This site on the ferric uptake regulation protein of Litorivicinus lipolyticus mixes exposed leucines, valines and aromatic rings with arginines and glutamates. A binder has to cover the greasy surfaces without stranding the charges beside them.

Target sequence: MGKSEHSRIASLYRLRETLRQAEQNSGMSDWPLAEKVVYAIVGHAQHEGALLSVAEVESHVLLGDFSRATIYRALDGLKVRGAIKSTIDPDDGRVHRLSLAD

The starting minibinder, 85 residues long: MVSKEEIIKELEELIKSARELIEEKRRKGVKPSSIRFIIARIAFFVLEFGVPYVSVDDDDDDSDGILERLLEALEELLEEIKKED

Structure prediction before any mutation:
């Protein structure tokens, strides 16, 4: 293992330690990884001015490694926590749009 | 297919976001969701680059200044990645 790679790995571990502390301080320490990833994707779209539908989250390219069932469980878990909210699309009553809850 | 340049760009964007959040928090405060959002984005970044999901050490807790500590850790990682050129 080269000196430069060893230093990068050490820096990554320090970031992981600090991230875990930040998660504990924000009440996210028991969030499954899928919930954190879905939360980030929903929030990013919202920051760009768009509210993703459930279908758009399910088929999102960055979630390709998660099963559909895992994604649905993550959405449900986030709703139960009050971390995301679902609203009905004003143009299509069958479509639910997702955003970060305050 | 993640290039070094893409990693640097994503990390620089996270650093910028963290700095802006820290400044806004100082000026007028921020919503808990804004803090959760940056945390979730960093968690996704770490996952994307193959680092284990959980840290092994959580005994020392200093909740004051946690965002600043995240920023410092991100900046340190960026510097180490750039040295690998």
């Amino acid at each position: 293992m080269g000196k430069s790679e060893h230093s990068r790995i050490a820096s990554l571990y320090r970031l992981r330690e600090t991230l875990r502390q930040a998660e504990q301080n924000s009440g996210m320490s028991d969030w499954p990884l899928a919930e954190k990833v879905v939360y980030a994707i929903v929030g990013h779209a919202q920051h760009e001015g768009a509210l993703l539908s459930v279908a758009e989250v399910e088929s999102h390219v960055l979630l390709g490694d998660f099963s559909r069932a895992t994604i649905y469980r993550a959405l449900d878990g986030l709703k139960v926590r009050g971390a995301i909210k679902s609203t009905i699309d004003p143009d299509d009553g069958r479509v639910h749009r997702l955003s970060l809850a305050d | 297919m993640v290039s070094k340049e893409e990693i640097i760009k994503e990390l620089e964007e996270l650093i910028k976001s963290a700095r802006e959040l820290i400044e806004e928090k100082r000026r007028k405060g921020v919503k808990p969701s804004s803090i959760r959002f940056i945390i979730a984005r960093i968690a996704f970044f770490v996952l994307e680059f193959g680092v284990p999901y959980v840290s092994v050490d959580d005994d020392d807790d200093d909740s004051d200044g946690i965002l600043e500590r995240l920023l410092e850790a991100l900046e340190e990682l960026l510097e180490e990645i750039k040295k690998e050129d």

All structures and outcomes here are computed rather than measured, so read every effect on binding as a prediction. The binder meets the target mainly through its second and third helices. Each candidate is made from the incumbent, the best design so far, and its mutations carry forward only if it scores above that design.

## Candidate 1: R36A/R69Y/A73Y

Binder Arg36 lies against target Met28, Trp31 and Tyr39, hydrogen bonding to Tyr39 and the Ala101 backbone. Binder Arg69 hydrogen bonds to target Gln21, and binder Ala73 touches target Leu15.

The candidate scores far below the incumbent. Tyr73 reaches target Arg14, Leu15 and Thr18, but Ala36 and Tyr69 keep only glancing contacts. Uncovering the Met28 patch is a plausible cost, though the three effects cannot be separated.

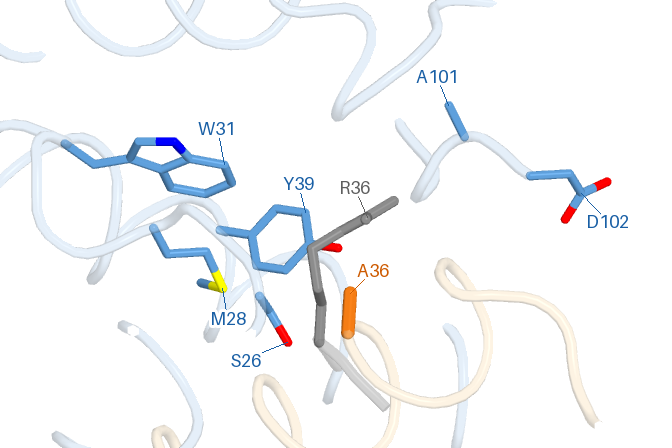
R36A beside target Met28, Trp31 and Tyr39, with the old side chain gray, the new one orange and target residues blue. The close-ups each come from a single predicted structure, whose polar contacts are dashed; only those that persist from model to model count as bonds in the text.

## Candidate 2: A40R/S55Y/D57E

The binder's Ala40, on helix 2, rests against the target's own Ala40. Binder loop residues Ser55 and Asp57 have no consistent partner.

This one falls far below the incumbent, and the complex is too uncertain to read contacts from. Arginine may simply be too large for a spot where two alanines meet.

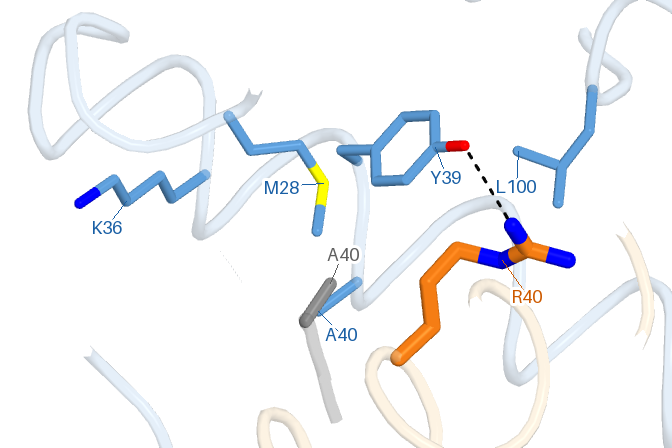
A40R with target Lys36, Tyr39 and Ala40.

## Candidate 3: I66E/L77E/E80L

Along binder helix 3, Ile66 contacts target Gln21 and Ala22, Leu77 covers target Ser11 and Leu12, and Glu80 meets target Ser7 and Arg8.

Together the mutations score far below the incumbent. Glu77 hydrogen bonds to target Ser11 but also sits against Leu12, Glu66 lies on target Ala22 and Asn25, and Leu80 keeps only Ser7. Stripping water from carboxylates to press them onto nonpolar surface probably costs more than the new bond repays.

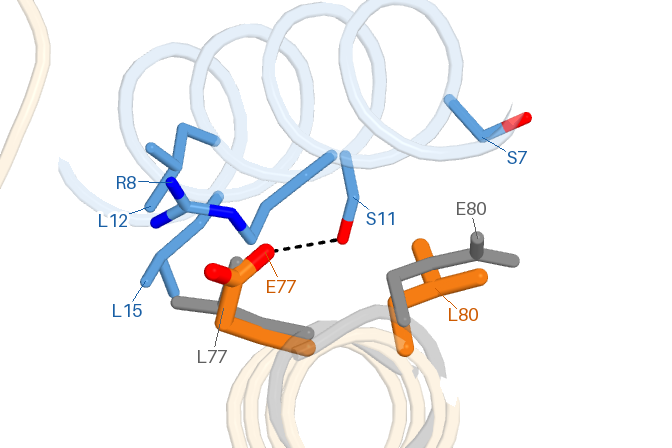
L77E/E80L facing target Ser7, Arg8, Ser11 and Leu12.

## Candidate 4: A40G/A43E

Binder Ala40 touches target Ala40, while binder Ala43, a turn along, only grazes target Leu19, Glu23 and Lys36.

The pair scores about level with the incumbent. Glu43 forms salt bridges with target Arg16 and Arg20 but also approaches the like-charged Glu23, and Gly40 makes little contact. The gains and losses may cancel.

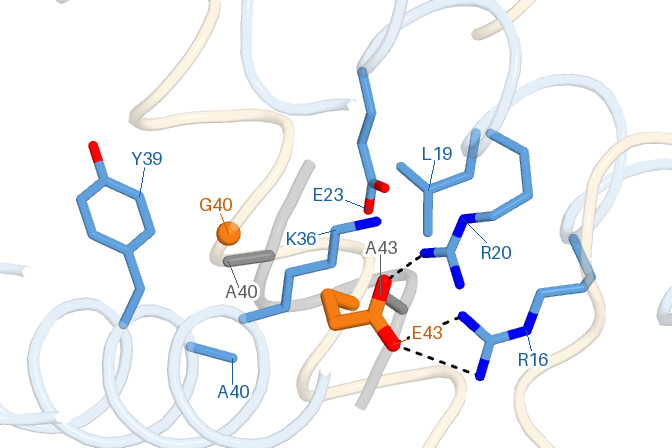
A40G/A43E near target Arg16, Arg20, Glu23 and Ala40.

## Candidate 5: Y53E/V54G

Neither Tyr53 nor Val54, both in a binder loop, holds a steady contact with the target.

The score is essentially unchanged. Glu53 brushes target Arg16 and Gly54 brushes target Arg20, presumably too lightly to matter.

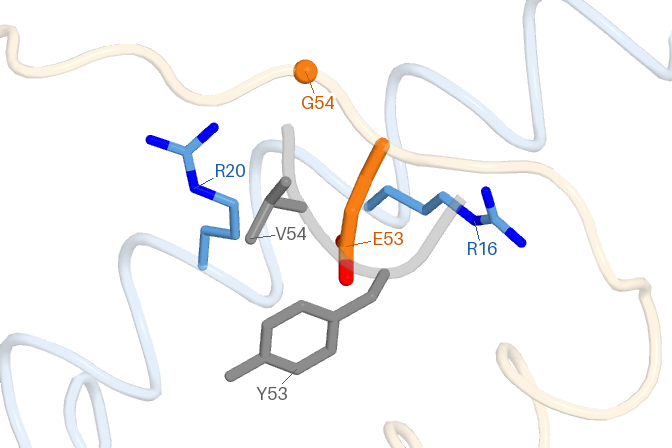
Y53E/V54G near target Arg16 and Arg20, with the old binder overlaid on the new pose.

## Candidate 6: F44I

Phe44, on binder helix 2, sits against target Val37 and Leu62.

The mutant roughly ties the incumbent. Ile44 keeps Val37 and lets go of Leu62, while binder Ser33 picks up contacts with target Leu100 and Asp102. A smaller hydrophobe appears tolerable here.

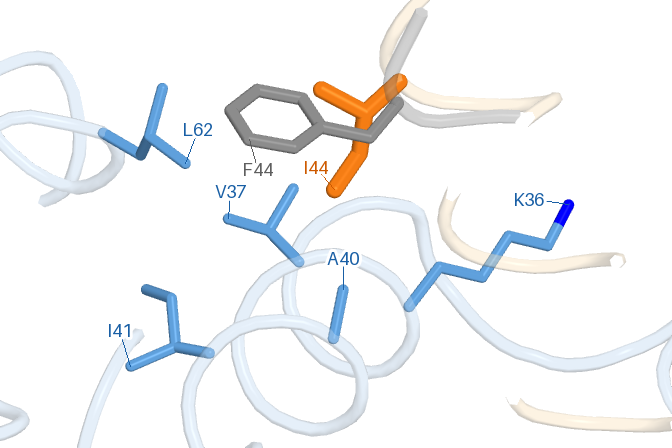
F44I beside target Val37 and Leu62.

## Candidate 7: S55R

Ser55 sits in the binder loop without a regular target partner.

Arginine scores about the same as serine. It finds no lasting partner either, although neighboring Val56 now touches target Arg20. Position 55 probably faces solvent.

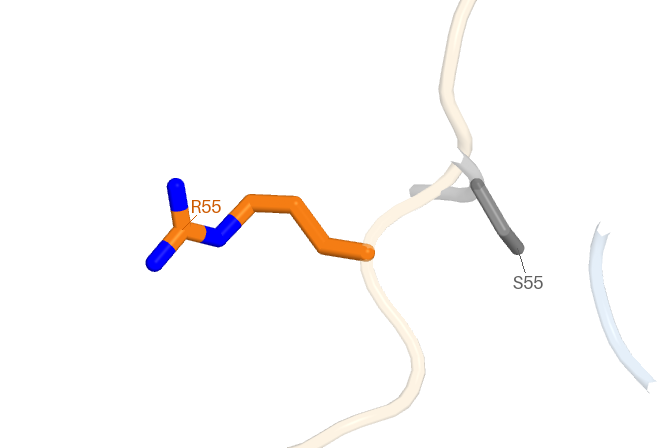
S55R with the old binder overlaid on the new pose and no target residue near enough to draw.

## Candidate 8: F44Y

This mutation adds a hydroxyl to binder Phe44, whose ring touches target Val37 and Leu62.

It scores above the incumbent and is carried forward. Tyr44 contacts target Ala40, Ile41, His44, His60 and Leu62. Elsewhere, binder Arg36 loses target Trp31 and moves its hydrogen bond from Tyr39 to the Ser26 backbone. Since isoleucine merely matches phenylalanine, the likely advantage is a longer, polar-tipped side chain that suits a hydrophobic patch edged with histidines.

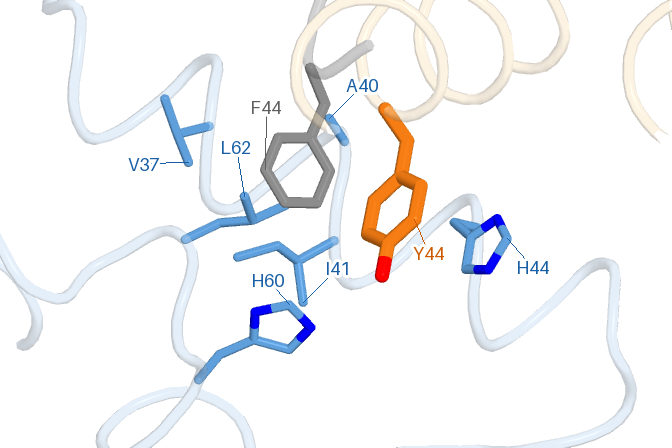
F44Y among target Ile41, His44, His60 and Leu62.

## Candidate 9: I42V/L77N/K83S

Binder Ile42 covers target Leu15 and Leu19, binder Leu77 covers target Ser11 and Leu12, and binder Lys83 just reaches target Ser4.

The result lands below the incumbent. Val42 keeps both leucines, and Ser83 has no steady contact. Asn77 hydrogen bonds to the target Ser11 backbone but lies against Leu12 and Leu15. As in candidate 3, a polar group on leucine surface is a reasonable suspect.

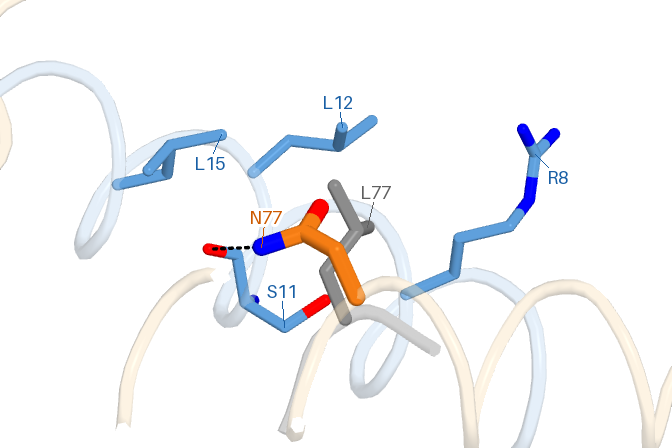
L77N against target Ser11, Leu12 and Leu15.

## Candidate 10: F37L/A40E

In the incumbent, binder Phe37 spans target Gly43, His47 and Leu100, and binder Ala40 touches target Tyr39.

The score drops far below the incumbent's. Leu37 retains only Gly43, while Glu40 presses on target Met28 and Ala40, close to the acidic Glu23. Lost aromatic coverage and charge repulsion could both contribute.

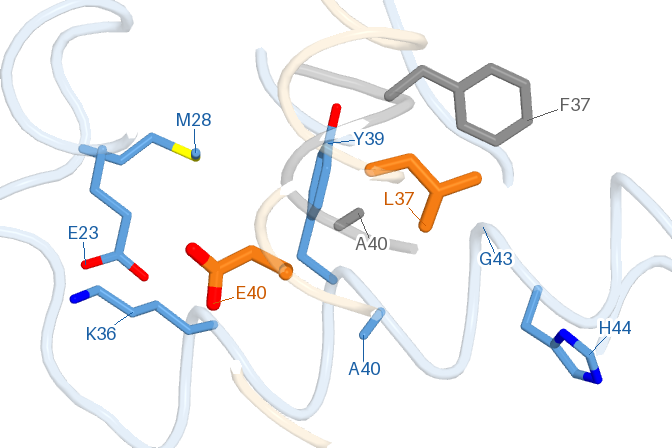
F37L/A40E with target Glu23, Met28, Tyr39 and Gly43.

## Candidate 11: R36M/D57P/L77V

Binder Arg36 lies on target Met28 and Tyr39 and hydrogen bonds to the Ser26 backbone. Binder Asp57 has no steady partner, and binder Leu77 touches target Ser11 and Leu12.

This combination scores above the incumbent, so all three mutations stay. Met36 gives up the hydrogen bond but contacts target Met28, Trp31 and Tyr39. Val77 adds target Leu15, and Pro57 remains off the interface. Methionine's flexible, uncharged chain plausibly suits the aromatic patch, though the credit belongs to the set.

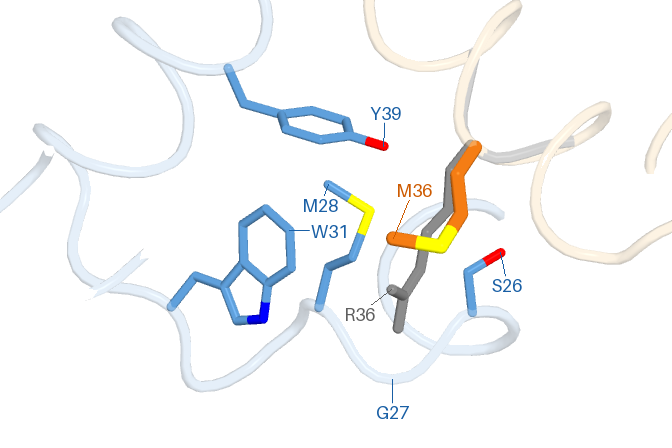
R36M beside target Ser26, Met28, Trp31 and Tyr39.

## Candidate 12: I35H/F49L/S63L

Binder Ile35 and Ser63 skim target Ser26 and Asn25, respectively, and binder Phe49 rests on target Leu12.

The candidate comes in below the incumbent. His35 gains a hydrogen bond to Ser26, Leu49 still touches Leu12, and Leu63 stays marginal. Other contacts shift in both directions, leaving no clear explanation.

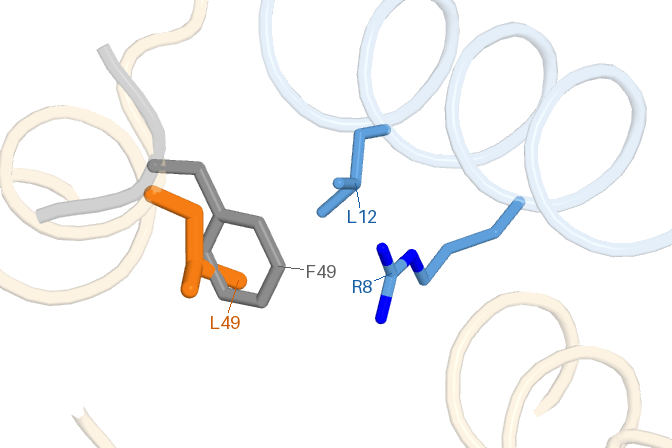
F49L near target Arg8 and Leu12.

## Candidate 13: D59V

Asp59 is a binder loop residue with no persistent target contact at this stage.

Valine leaves the score about level. It only grazes target Gln24, so it probably buries little useful surface.

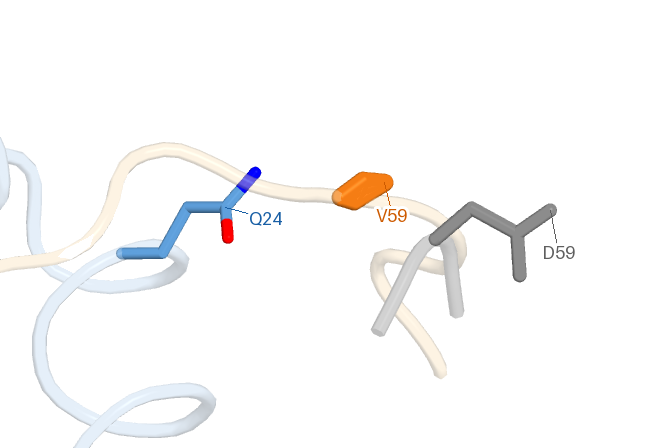
D59V next to target Gln24.

## Candidate 14: R41A

Arg41, on binder helix 2, both lies against target His47 and hydrogen bonds to it.

This single mutation puts the design far below the incumbent. Ala41 loses His47 and scarcely reaches target Ala40, and binder Ile39 slips off target Leu19. Arginine's reach and hydrogen bonding seem to anchor this side of the helix.

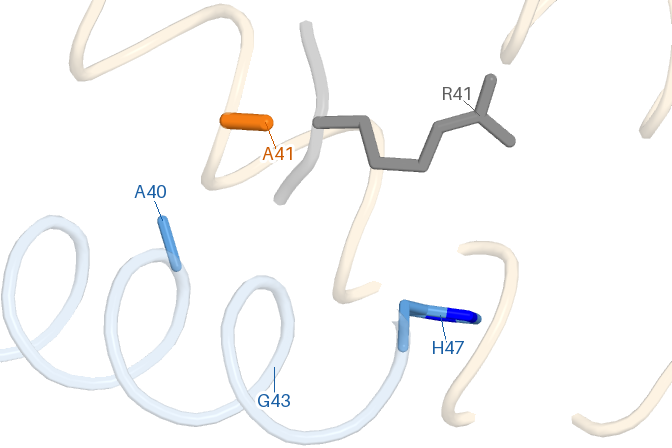
R41A with target Ala40, Gly43 and His47.

## Candidate 15: A40R/V46I

Binder Ala40 touches target Tyr39, and binder Val46 contacts target Leu15 and Arg16.

The pair scores far below the incumbent. Arg40 hydrogen bonds to Tyr39 and reaches target Leu100, and Ile46 adds target Leu19, but binder Phe37 leaves target Gly43. Despite the new contacts, a long side chain at binder position 40 may wedge the helices apart, which would also fit candidates 2 and 10.

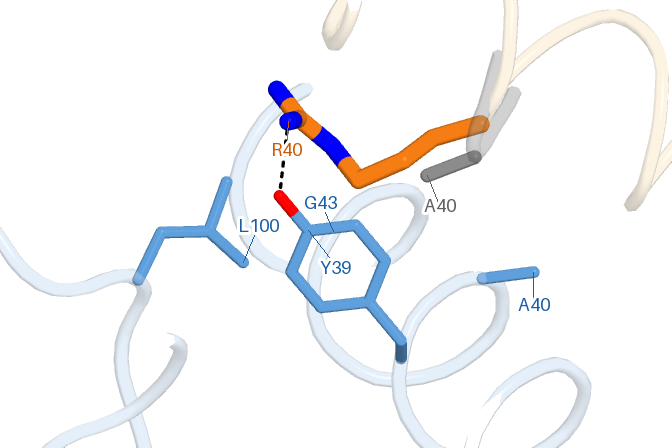
A40R among target Tyr39, Ala40, Gly43 and Leu100.

## Candidate 16: V46L/V56T

Binder Val46 sits on target Leu15 and Arg16, while binder Val56 touches target Glu17 from the loop.

Scoring above the incumbent, this candidate replaces it. Leu46 keeps the same partners, and Thr56 shifts to target Arg20. Nearby, binder Asp58 meets target Gln24, and binder Asp59 forms a salt bridge with target Arg20, although it also nears Glu17. A better-seated loop or a snugger leucine could explain the gain.

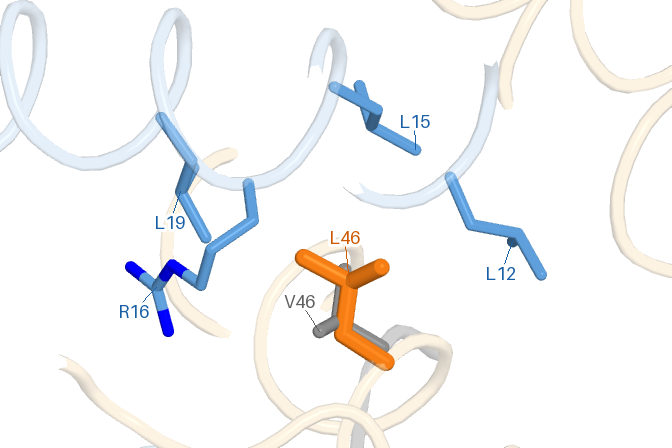
V46L beside target Leu12, Leu15, Arg16 and Leu19.

## What the predictions favor

The best design is candidate 16, which carries R36M/F44Y/V46L/V56T/D57P/L77V. It scores far above the start, and its interface is modeled with confidence.

Its sequence: MVSKEEIIKELEELIKSARELIEEKRRKGVKPSSIMFIIARIAYFLLEFGVPYVSTPDDDDDSDGILERLLEALEEVLEEIKKED

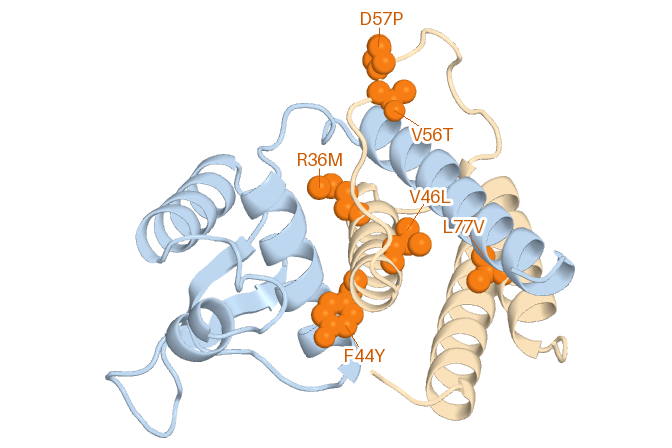
The final complex, with the target pale blue, the binder pale orange and the mutated side chains as orange spheres.

The predictions favor nonpolar cover for target Leu12, Leu15 and Leu19, supplied by binder residues including Ile39, Ile42, Leu46, Phe49, Leu70, Leu74 and Val77. Single mutations give the firmest evidence for two other binder positions: arginine at 41 to reach target His47, and tyrosine at 44 for the patch around target His44 and His60. Combined mutations more tentatively support methionine at binder position 36, an aromatic ring at 37, and a polar loop beside target Arg20 and Gln24.

On the binder, the models argue for keeping position 40 small, for keeping long side chains at 41 and probably 36, and against polar groups at 77. An extra hydrogen bond or salt bridge is not enough to improve predicted binding, especially when it comes with crowding, a nearby like charge or a polar group laid on the target's leucines.